Nanobody design against Snodgrassella arsenate reductase

A leucine on a surface helix sits at the centre of this site on arsenate reductase from Snodgrassella, with other hydrophobic side chains beside it and charged ones around the edge. The binder is a nanobody, numbered sequentially rather than by an antibody scheme. All structures and outcomes here are computed predictions, with no assay behind them.

Target: MSIRIYGISQCNTVKKARQWLIEQHISAEFIDLKKIPPTITDLQHWLTQIPKETLINSKGTTWRKLSADEKLNALSSNEAAINLMMNQPSVIKRPILVNNQRVLVGFDAQQYTEFLA

Starting binder: QVQLQESGGGLVAAGGSLRLSCAASGNIGRVLISGWYRQAPGKERELVASIEDASSRKYADSVKGRFTISRDNAKNTVYLAMASLKPEDTAVYYCAAIYRVRLSGGGVGYTIKMYWGQGTQVTVSS

Predicted complex (target, then binder):
């Protein structure tokens, strides 16, 4: 069983999630999205469980700096959303927790407990 | 829930003009961005115009100078004024918009969602 947590190491929410996993004695591999952008296969898999509108962090500066046409096109299809997230991984909502092919976005201790139970 | 309905399409001679409208109904969200896409037979859908606010409009190169997008927030309606129409403009035109919507579960926050109209046919005869 391989648990992976994707994020950006400086993000407070990612730090909280990683610390929570340590305190629960749960081994998870951290993947830094800025160093290792997700693959097309990863993003296709995540999109089977999480809508693109949820996976994209519309409150973040990376999204807000996009022009109107770029935002429209990015949401017009899963393929376009994948292209944005691969090219600008900072737009991805974090952390992403993957366990046994299941995918969870964001950090909440109750949600993590239920997800990993 | 937002519903978008286009109107104003039809048959027009080359050189002519049409004005498309896209009326939003159902809901209450805040519109962030509106746009018009078109899809000609055998071609991929393309964005032809977008508007975010009165000073932020963009156009595809193929329609610059001929098409104008505008939005009337009081009427919840987006327009595409099309002039100097060419046979190459023949397509189904789709209105699309990104709204800020409330998350399920009440006042926990907001997300974005994109909505599409059903399309209106524009045919430009030579």
């Amino acid at each position: 069983m391989s648990i992976r947590i994707y994020g950006i190491s400086q993000c407070n929410t990612v730090k909280k999630a990683r610390q929570w996993l340590i305190e629960q004695h749960i081994s998870a591999e951290f993947i830094d999205l800025k160093k290792i952008p997700p693959t097309i296969t990863d993003l296709q898999h995540w999109l089977t469980q999480i809508p693109k509108e949820t996976l994209i962090n519309s409150k973040g500066t990376t999204w807000r700096k996009l022009s109107a046409d770029e935002k429209l096109n990015a949401l017009s299809s899963n393929e376009a959303a994948i292209n944005l997230m691969m090219n600008q991984p900072s737009v991805i909502k974090r952390p992403i927790l993957v366990n046994n092919q299941r995918v969870l976005v964001g950090f909440d201790a109750q949600q993590y407990t239920e997800f990993l139970a | 829930q937002v519903q978008l309905q286009e109107s104003g399409g039809g048959l027009v001679a080359a050189g002519g003009s049409l004005r498309l409208s896209c009326a939003a109904s159902g809901n209450i969200g805040r519109v962030l961005i509106s746009g018009w896409y078109r899809q000609a037979p055998g071609k991929e859908r393309e964005l032809v115009a977008s508007i975010e606010d009165a000073s932020s409009r963009k156009y595809a190169d193929s329609v610059k100078g001929r098409f104008t997008i505008s939005r009337d927030n009081a009427k919840n309606t987006v327009y595409l004024a099309m002039a100097s129409l060419k046979p190459e403009d023949t397509a189904v035109y789709y209105c699309a918009a990104i709204y800020r919507v409330r998350l399920s579960g009440g006042g926990v926050g907001y997300t974005i969602k994109m909505y599409w109209g059903q399309g209106t046919q524009v045919t430009v005869s030579s």

At the start, the binder's Ile33, Ile98 and Met114 surround target Leu72, while its Ile112 reaches target Ser58, Trp63 and Leu75. From the framework, Tyr37 hydrogen bonds to the target at Leu72 and Asn73. Binder Lys58 forms a salt bridge with target Asp69. Each step swaps binder residues in the baseline, the best design so far.

The prediction for Ile33Val is that it strengthens binding. Valine, one carbon shorter, keeps this CDR1 position against target Ala68, Lys71 and Leu72. Binder Ser50 gains contact with target Ala68 and a hydrogen bond to the Asp69 backbone, while binder Lys58 loses its salt bridge. The smaller side chain may let the neighbouring CDR2 settle closer. This becomes the baseline.

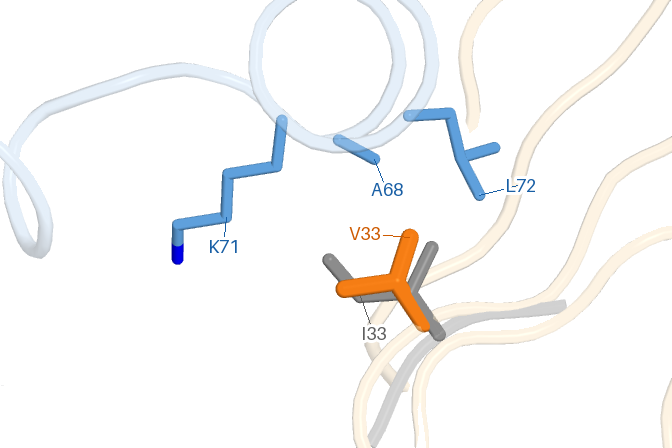
Ile33Val beside target Ala68, Lys71 and Leu72, with the old side chain gray, the new one orange and target residues blue. In every panel, a dashed line is a polar contact in that particular model; a bond that most other predictions lack is treated as absent in the text.

With Gly35Asp + Lys58Leu + Ala97Glu, the binder is expected to engage the target far less readily. No reliable pose emerges. Gly35 and Ala97 both lie at the edge of target Leu72, so the swaps may force acids into a cramped, greasy space. Leucine at 58 also removes a positive charge near target Asp69.

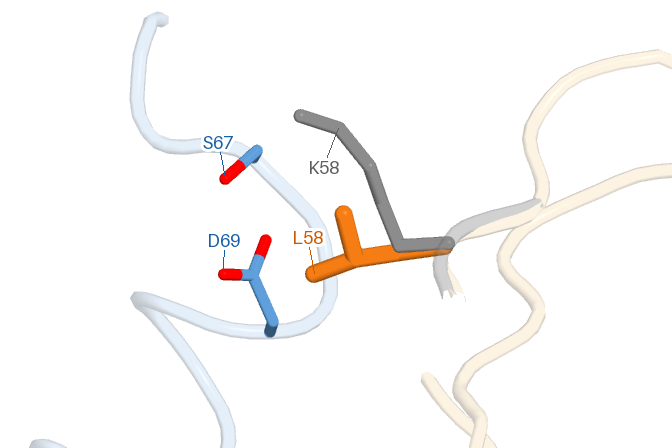
Lys58Leu, overlaid on the baseline pose, near target Ser67 and Asp69.

In a word, the forecast for Ser56Asp + Val101Ile + Met114Phe is better. Phe114 in CDR3 keeps methionine's contacts with target Leu72, Leu75 and Ser76 and adds a hydrogen bond from its backbone to target Glu53. Asp56 only grazes target Ser67 and Ala68, and Ile101 makes no lasting contact. A rigid ring plausibly suits the leucine pair, but its share cannot be separated. All three swaps join the baseline.

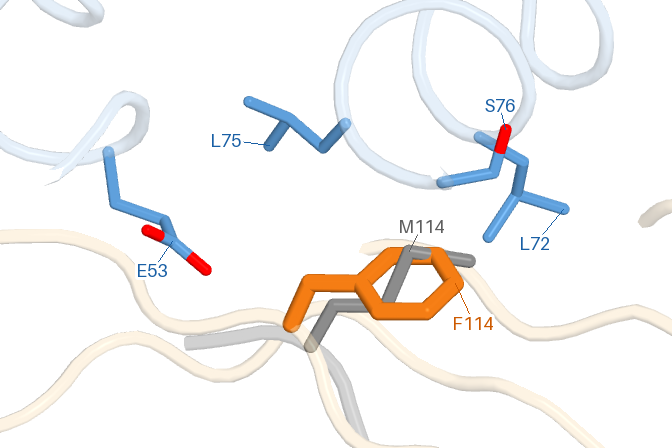
Met114Phe with target Glu53, Leu72, Leu75 and Ser76.

The modelled verdict on Val33Phe + Gly35Met + Thr111His is much worsened binding. The complex has no dependable arrangement. Val33 fits against the target helix and Gly35 just reaches its Leu72, so enlarging both probably crowds that surface. Thr111 only skims target Glu53.

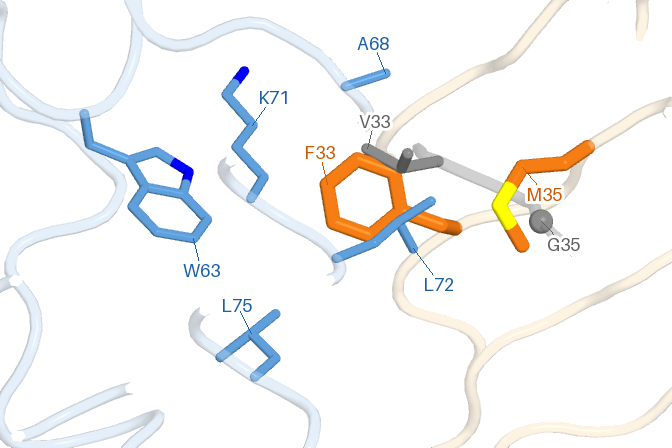
Val33Phe and Gly35Met with target Trp63, Ala68, Lys71, Leu72 and Leu75.

Ile51Arg + Ile98Leu + Tyr110Phe makes the binder bind worse in the model. Leu98 retains target Lys71, Leu72 and Leu75 and reaches Trp63 too, but binder Ile112 loses touch with target Glu53. Positions 51 and 110 stay marginal. The shifted branch point at 98 might disturb CDR3, though the contacts do not clearly explain the loss.

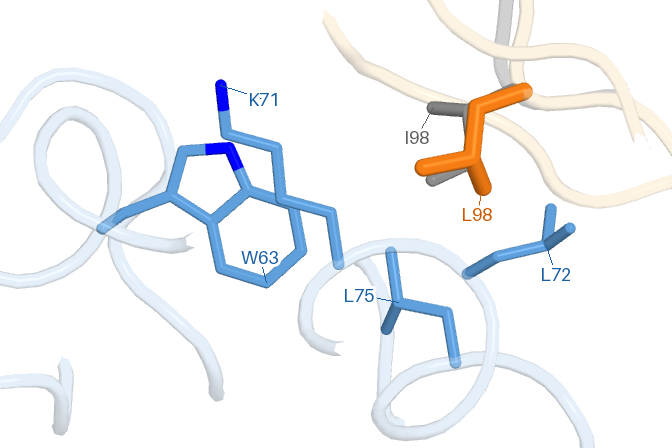
Ile98Leu among target Trp63, Lys71, Leu72 and Leu75.

Placed in the baseline, Val33Met + Lys58His + Phe114Asn shifts predicted binding sharply for the worse. The binder moves on the target. Met33 loses target Lys71, His58 leaves Asp69, and Asn114 gives up Ser76 and the backbone bond to Glu53. Binder Ser50 loses its hydrogen bond, and binder Arg100 ends up near the like-charged target Lys59. A small amide is probably poor cover for the target's leucines.

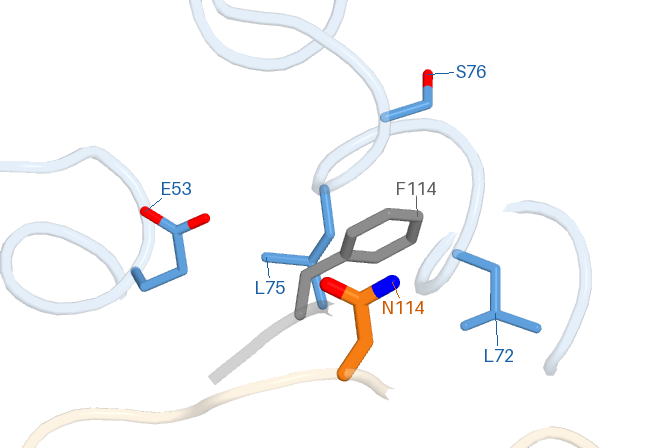
Phe114Asn with target Glu53, Leu72, Leu75 and Ser76.

The expectation for Ser34Ala + Val108Asp + Lys113Arg is essentially unchanged binding. Position 34 still only brushes target Leu72, 113 brushes Glu53, and 108 stays clear. Binder Lys58 regains its salt bridge and bonds to target Ser67, while Ser50 loses its hydrogen bond and Val33 and Glu52 lose packing against target Lys71. These changes may cancel, and the baseline stays.

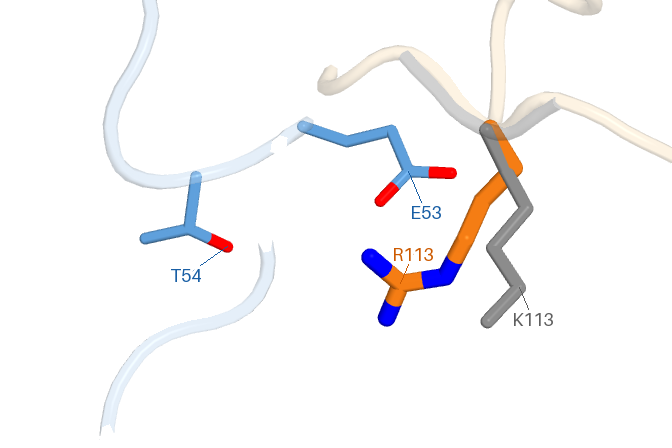
Lys113Arg near target Glu53 and Thr54.

Carrying Val108Asp alone, the binder is predicted to engage the target as before. Neither side chain makes steady contact from this part of CDR3, which likely explains why the added charge matters so little.

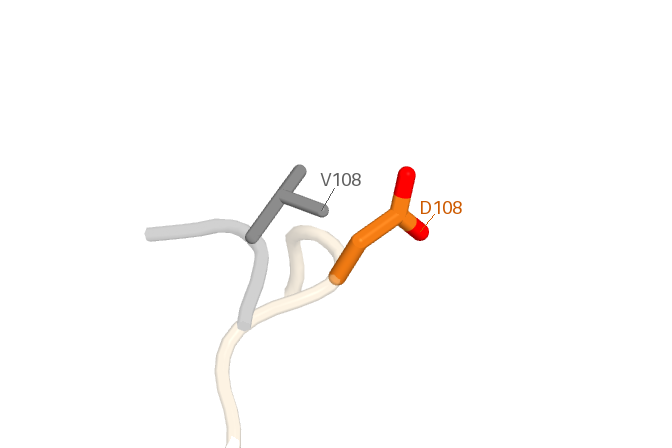
Val108Asp, with no target residue close enough to draw.

Summed up, Gly107Pro + Val108Asp + Lys113Arg is computed to be neutral. Pro107 stays off the target, Asp108 just reaches target Lys59, and Arg113 remains at the fringe of Glu53. Opposite charges that hardly meet seem to earn nothing.

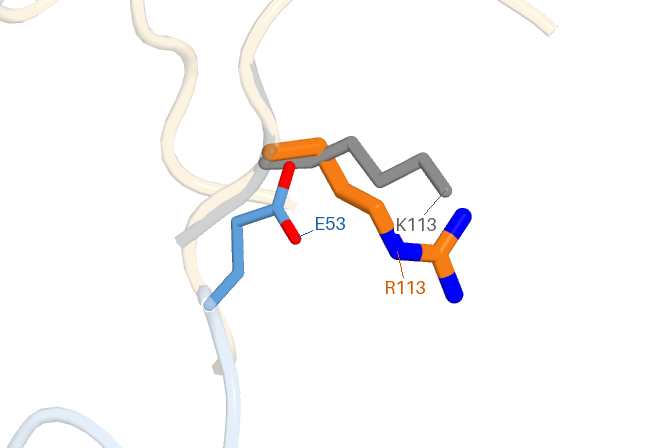
Lys113Arg near target Glu53.

For Val33Ser + Ile98Val + Tyr110Phe, the predicted verdict is greatly worsened binding. No trustworthy pose remains. Val33 and Ile98 both cover target Lys71 and Leu72, so making one polar and shortening the other probably strips hydrophobic packing from the centre. Tyr110 only grazes target Lys59, although its swap is not tested alone.

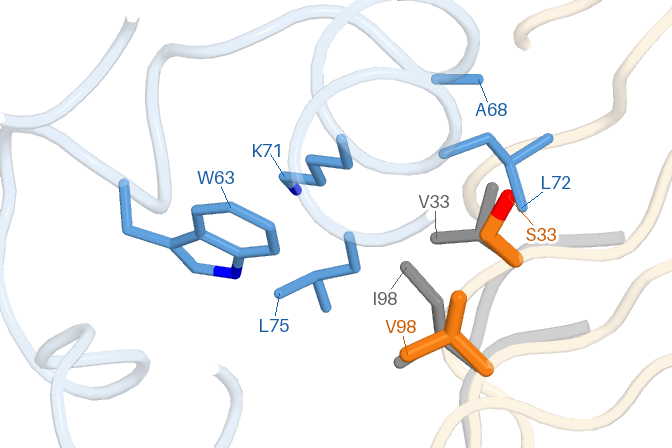
Ile98Val and Val33Ser, overlaid on the baseline pose, with target Trp63, Ala68, Lys71, Leu72 and Leu75.

Gly105Pro makes the modelled binder bind no differently. Proline restricts the backbone, but this CDR3 position has no steady target contact before or after.

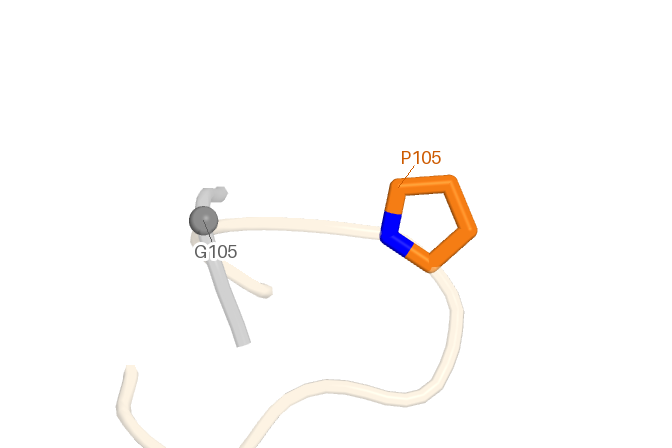
Gly105Pro, with the old binder overlaid on the new pose and no target residue close enough to draw.

Introduced into the baseline, Asp56Tyr + Ile112Thr + Phe114Asn moves predicted binding very unfavorably. The model cannot place the binder with confidence. Ile112 lies against target Glu53, Ser58 and Trp63, and Phe114 covers the leucine pair, so smaller polar replacements likely undo both CDR3 anchors. Tyr56 also adds bulk near target Ser67 and Ala68.

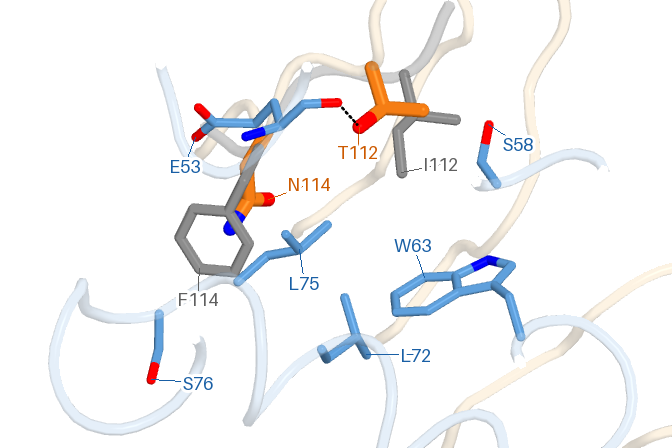
Ile112Thr and Phe114Asn with target Glu53, Ser58, Trp63, Leu72, Leu75 and Ser76.

The prediction for Ala54Pro is that it leaves binding about where it is. This CDR2 position stays off the target. Binder Ser50 loses its packing against target Asp69, apparently at little cost.

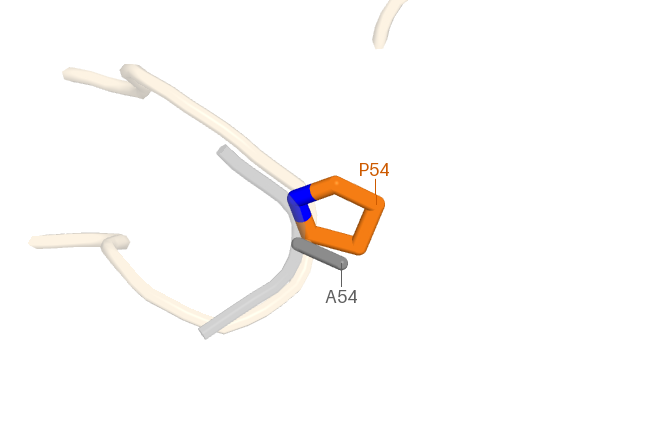
Ala54Pro, with no target residue close enough to draw.

With Ser34Met + Ile51Trp + Ile112Arg, the binder is expected to bind far less readily. No settled pose appears. Arginine puts a long, charged chain where isoleucine meets target Trp63, and the nearby target Glu53 does not seem to compensate. Ser34 and Ile51 barely reach the target, but larger replacements could distort the nanobody itself.

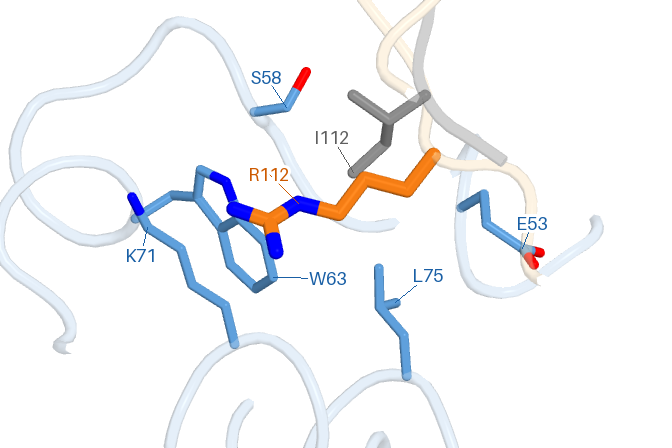
Ile112Arg, overlaid on the baseline pose, with target Glu53, Ser58, Trp63, Lys71 and Leu75.

The one-word forecast for Lys113Arg alone is neutral. Arginine keeps the charge and skims target Thr54 as well as Glu53, without forming a salt bridge. Binder Val33 loses contact with target Lys71, to no evident effect.

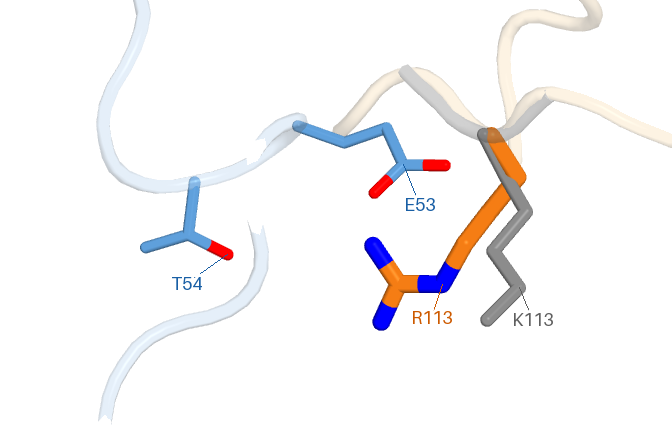
Lys113Arg beside target Glu53 and Thr54.

The computed verdict on Gly107Pro alone is steady binding. Neither residue holds a target contact, so stiffening this stretch of CDR3 appears to offer the interface nothing.

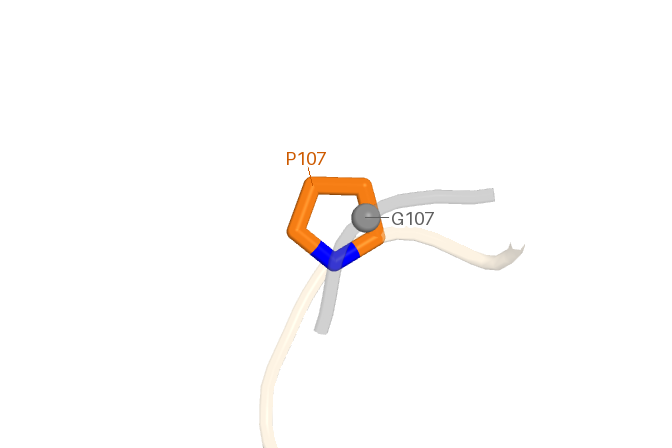
Gly107Pro, with no target residue close enough to draw.

Lys58Leu + Lys113Ser + Phe114Tyr makes the binder bind far worse in the model. The pose becomes uncertain. Tyrosine keeps the ring but adds a hydroxyl that may be hard to accommodate by target Leu72 and Leu75. Losing the lysines near target Asp69 and Glu53 could matter just as much.

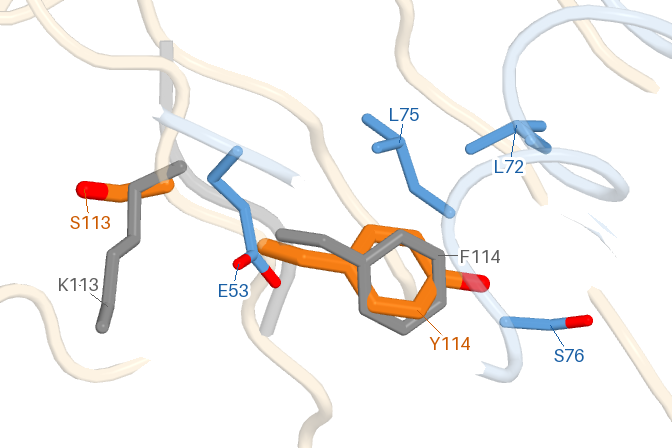
Phe114Tyr and Lys113Ser with target Glu53, Leu72, Leu75 and Ser76.

Added to the baseline, Glu52Trp + Ala96Asp + Phe114His shifts predicted binding strongly for the worse. No credible pose is found. Trp52 cannot keep glutamate's salt bridge with target Lys71, Asp96 brings charge to the edge of target Leu72, and His114 offers the leucines a more polar ring. Any of these could contribute.

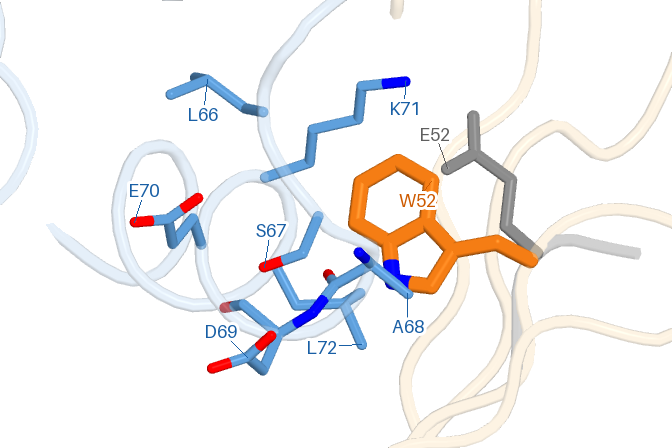
Glu52Trp, overlaid on the baseline pose, beside target residues Leu66 to Leu72.

The best design overall carries Ile33Val + Ser56Asp + Val101Ile + Met114Phe. It is predicted to bind far better than the starting nanobody, and its interface is modelled with confidence.

Final binder: QVQLQESGGGLVAAGGSLRLSCAASGNIGRVLVSGWYRQAPGKERELVASIEDASDRKYADSVKGRFTISRDNAKNTVYLAMASLKPEDTAVYYCAAIYRIRLSGGGVGYTIKFYWGQGTQVTVSS

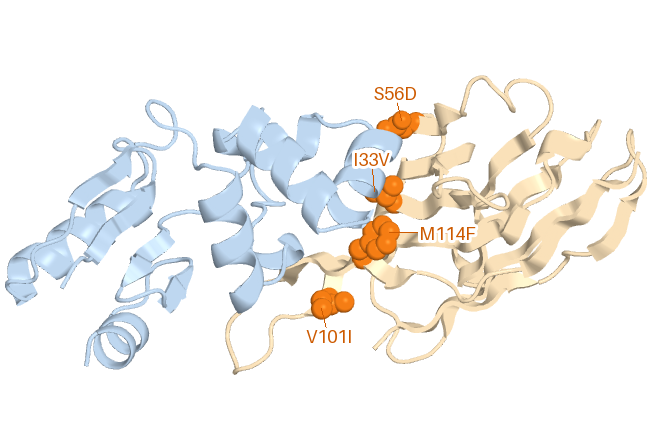
The final complex, with the target pale blue, the binder pale orange and side chains that differ from the start as orange spheres.

The predictions favor close hydrophobic cover over target Leu72, Leu75 and Trp63. On the binder, that means a compact valine at 33, isoleucines at 98 and 112, and phenylalanine at 114. Only the valine's benefit is isolated, and the other preferences are inferred from combined swaps. Around this core, the favored design keeps Tyr37 and Ser50 hydrogen bonding to the target helix, Glu52 paired with target Lys71, Leu47 and Lys58 against target Asp69, and Trp116 against target Ser76.

The models argue against polar or charged replacements at binder 33, 112 and 114, extra bulk at 33 and 35, and acids at 35, 96 and 97 beside target Leu72. Prolines at 54, 105 and 107, aspartate at 108 and arginine at 113 are tolerated but bring no predicted gain.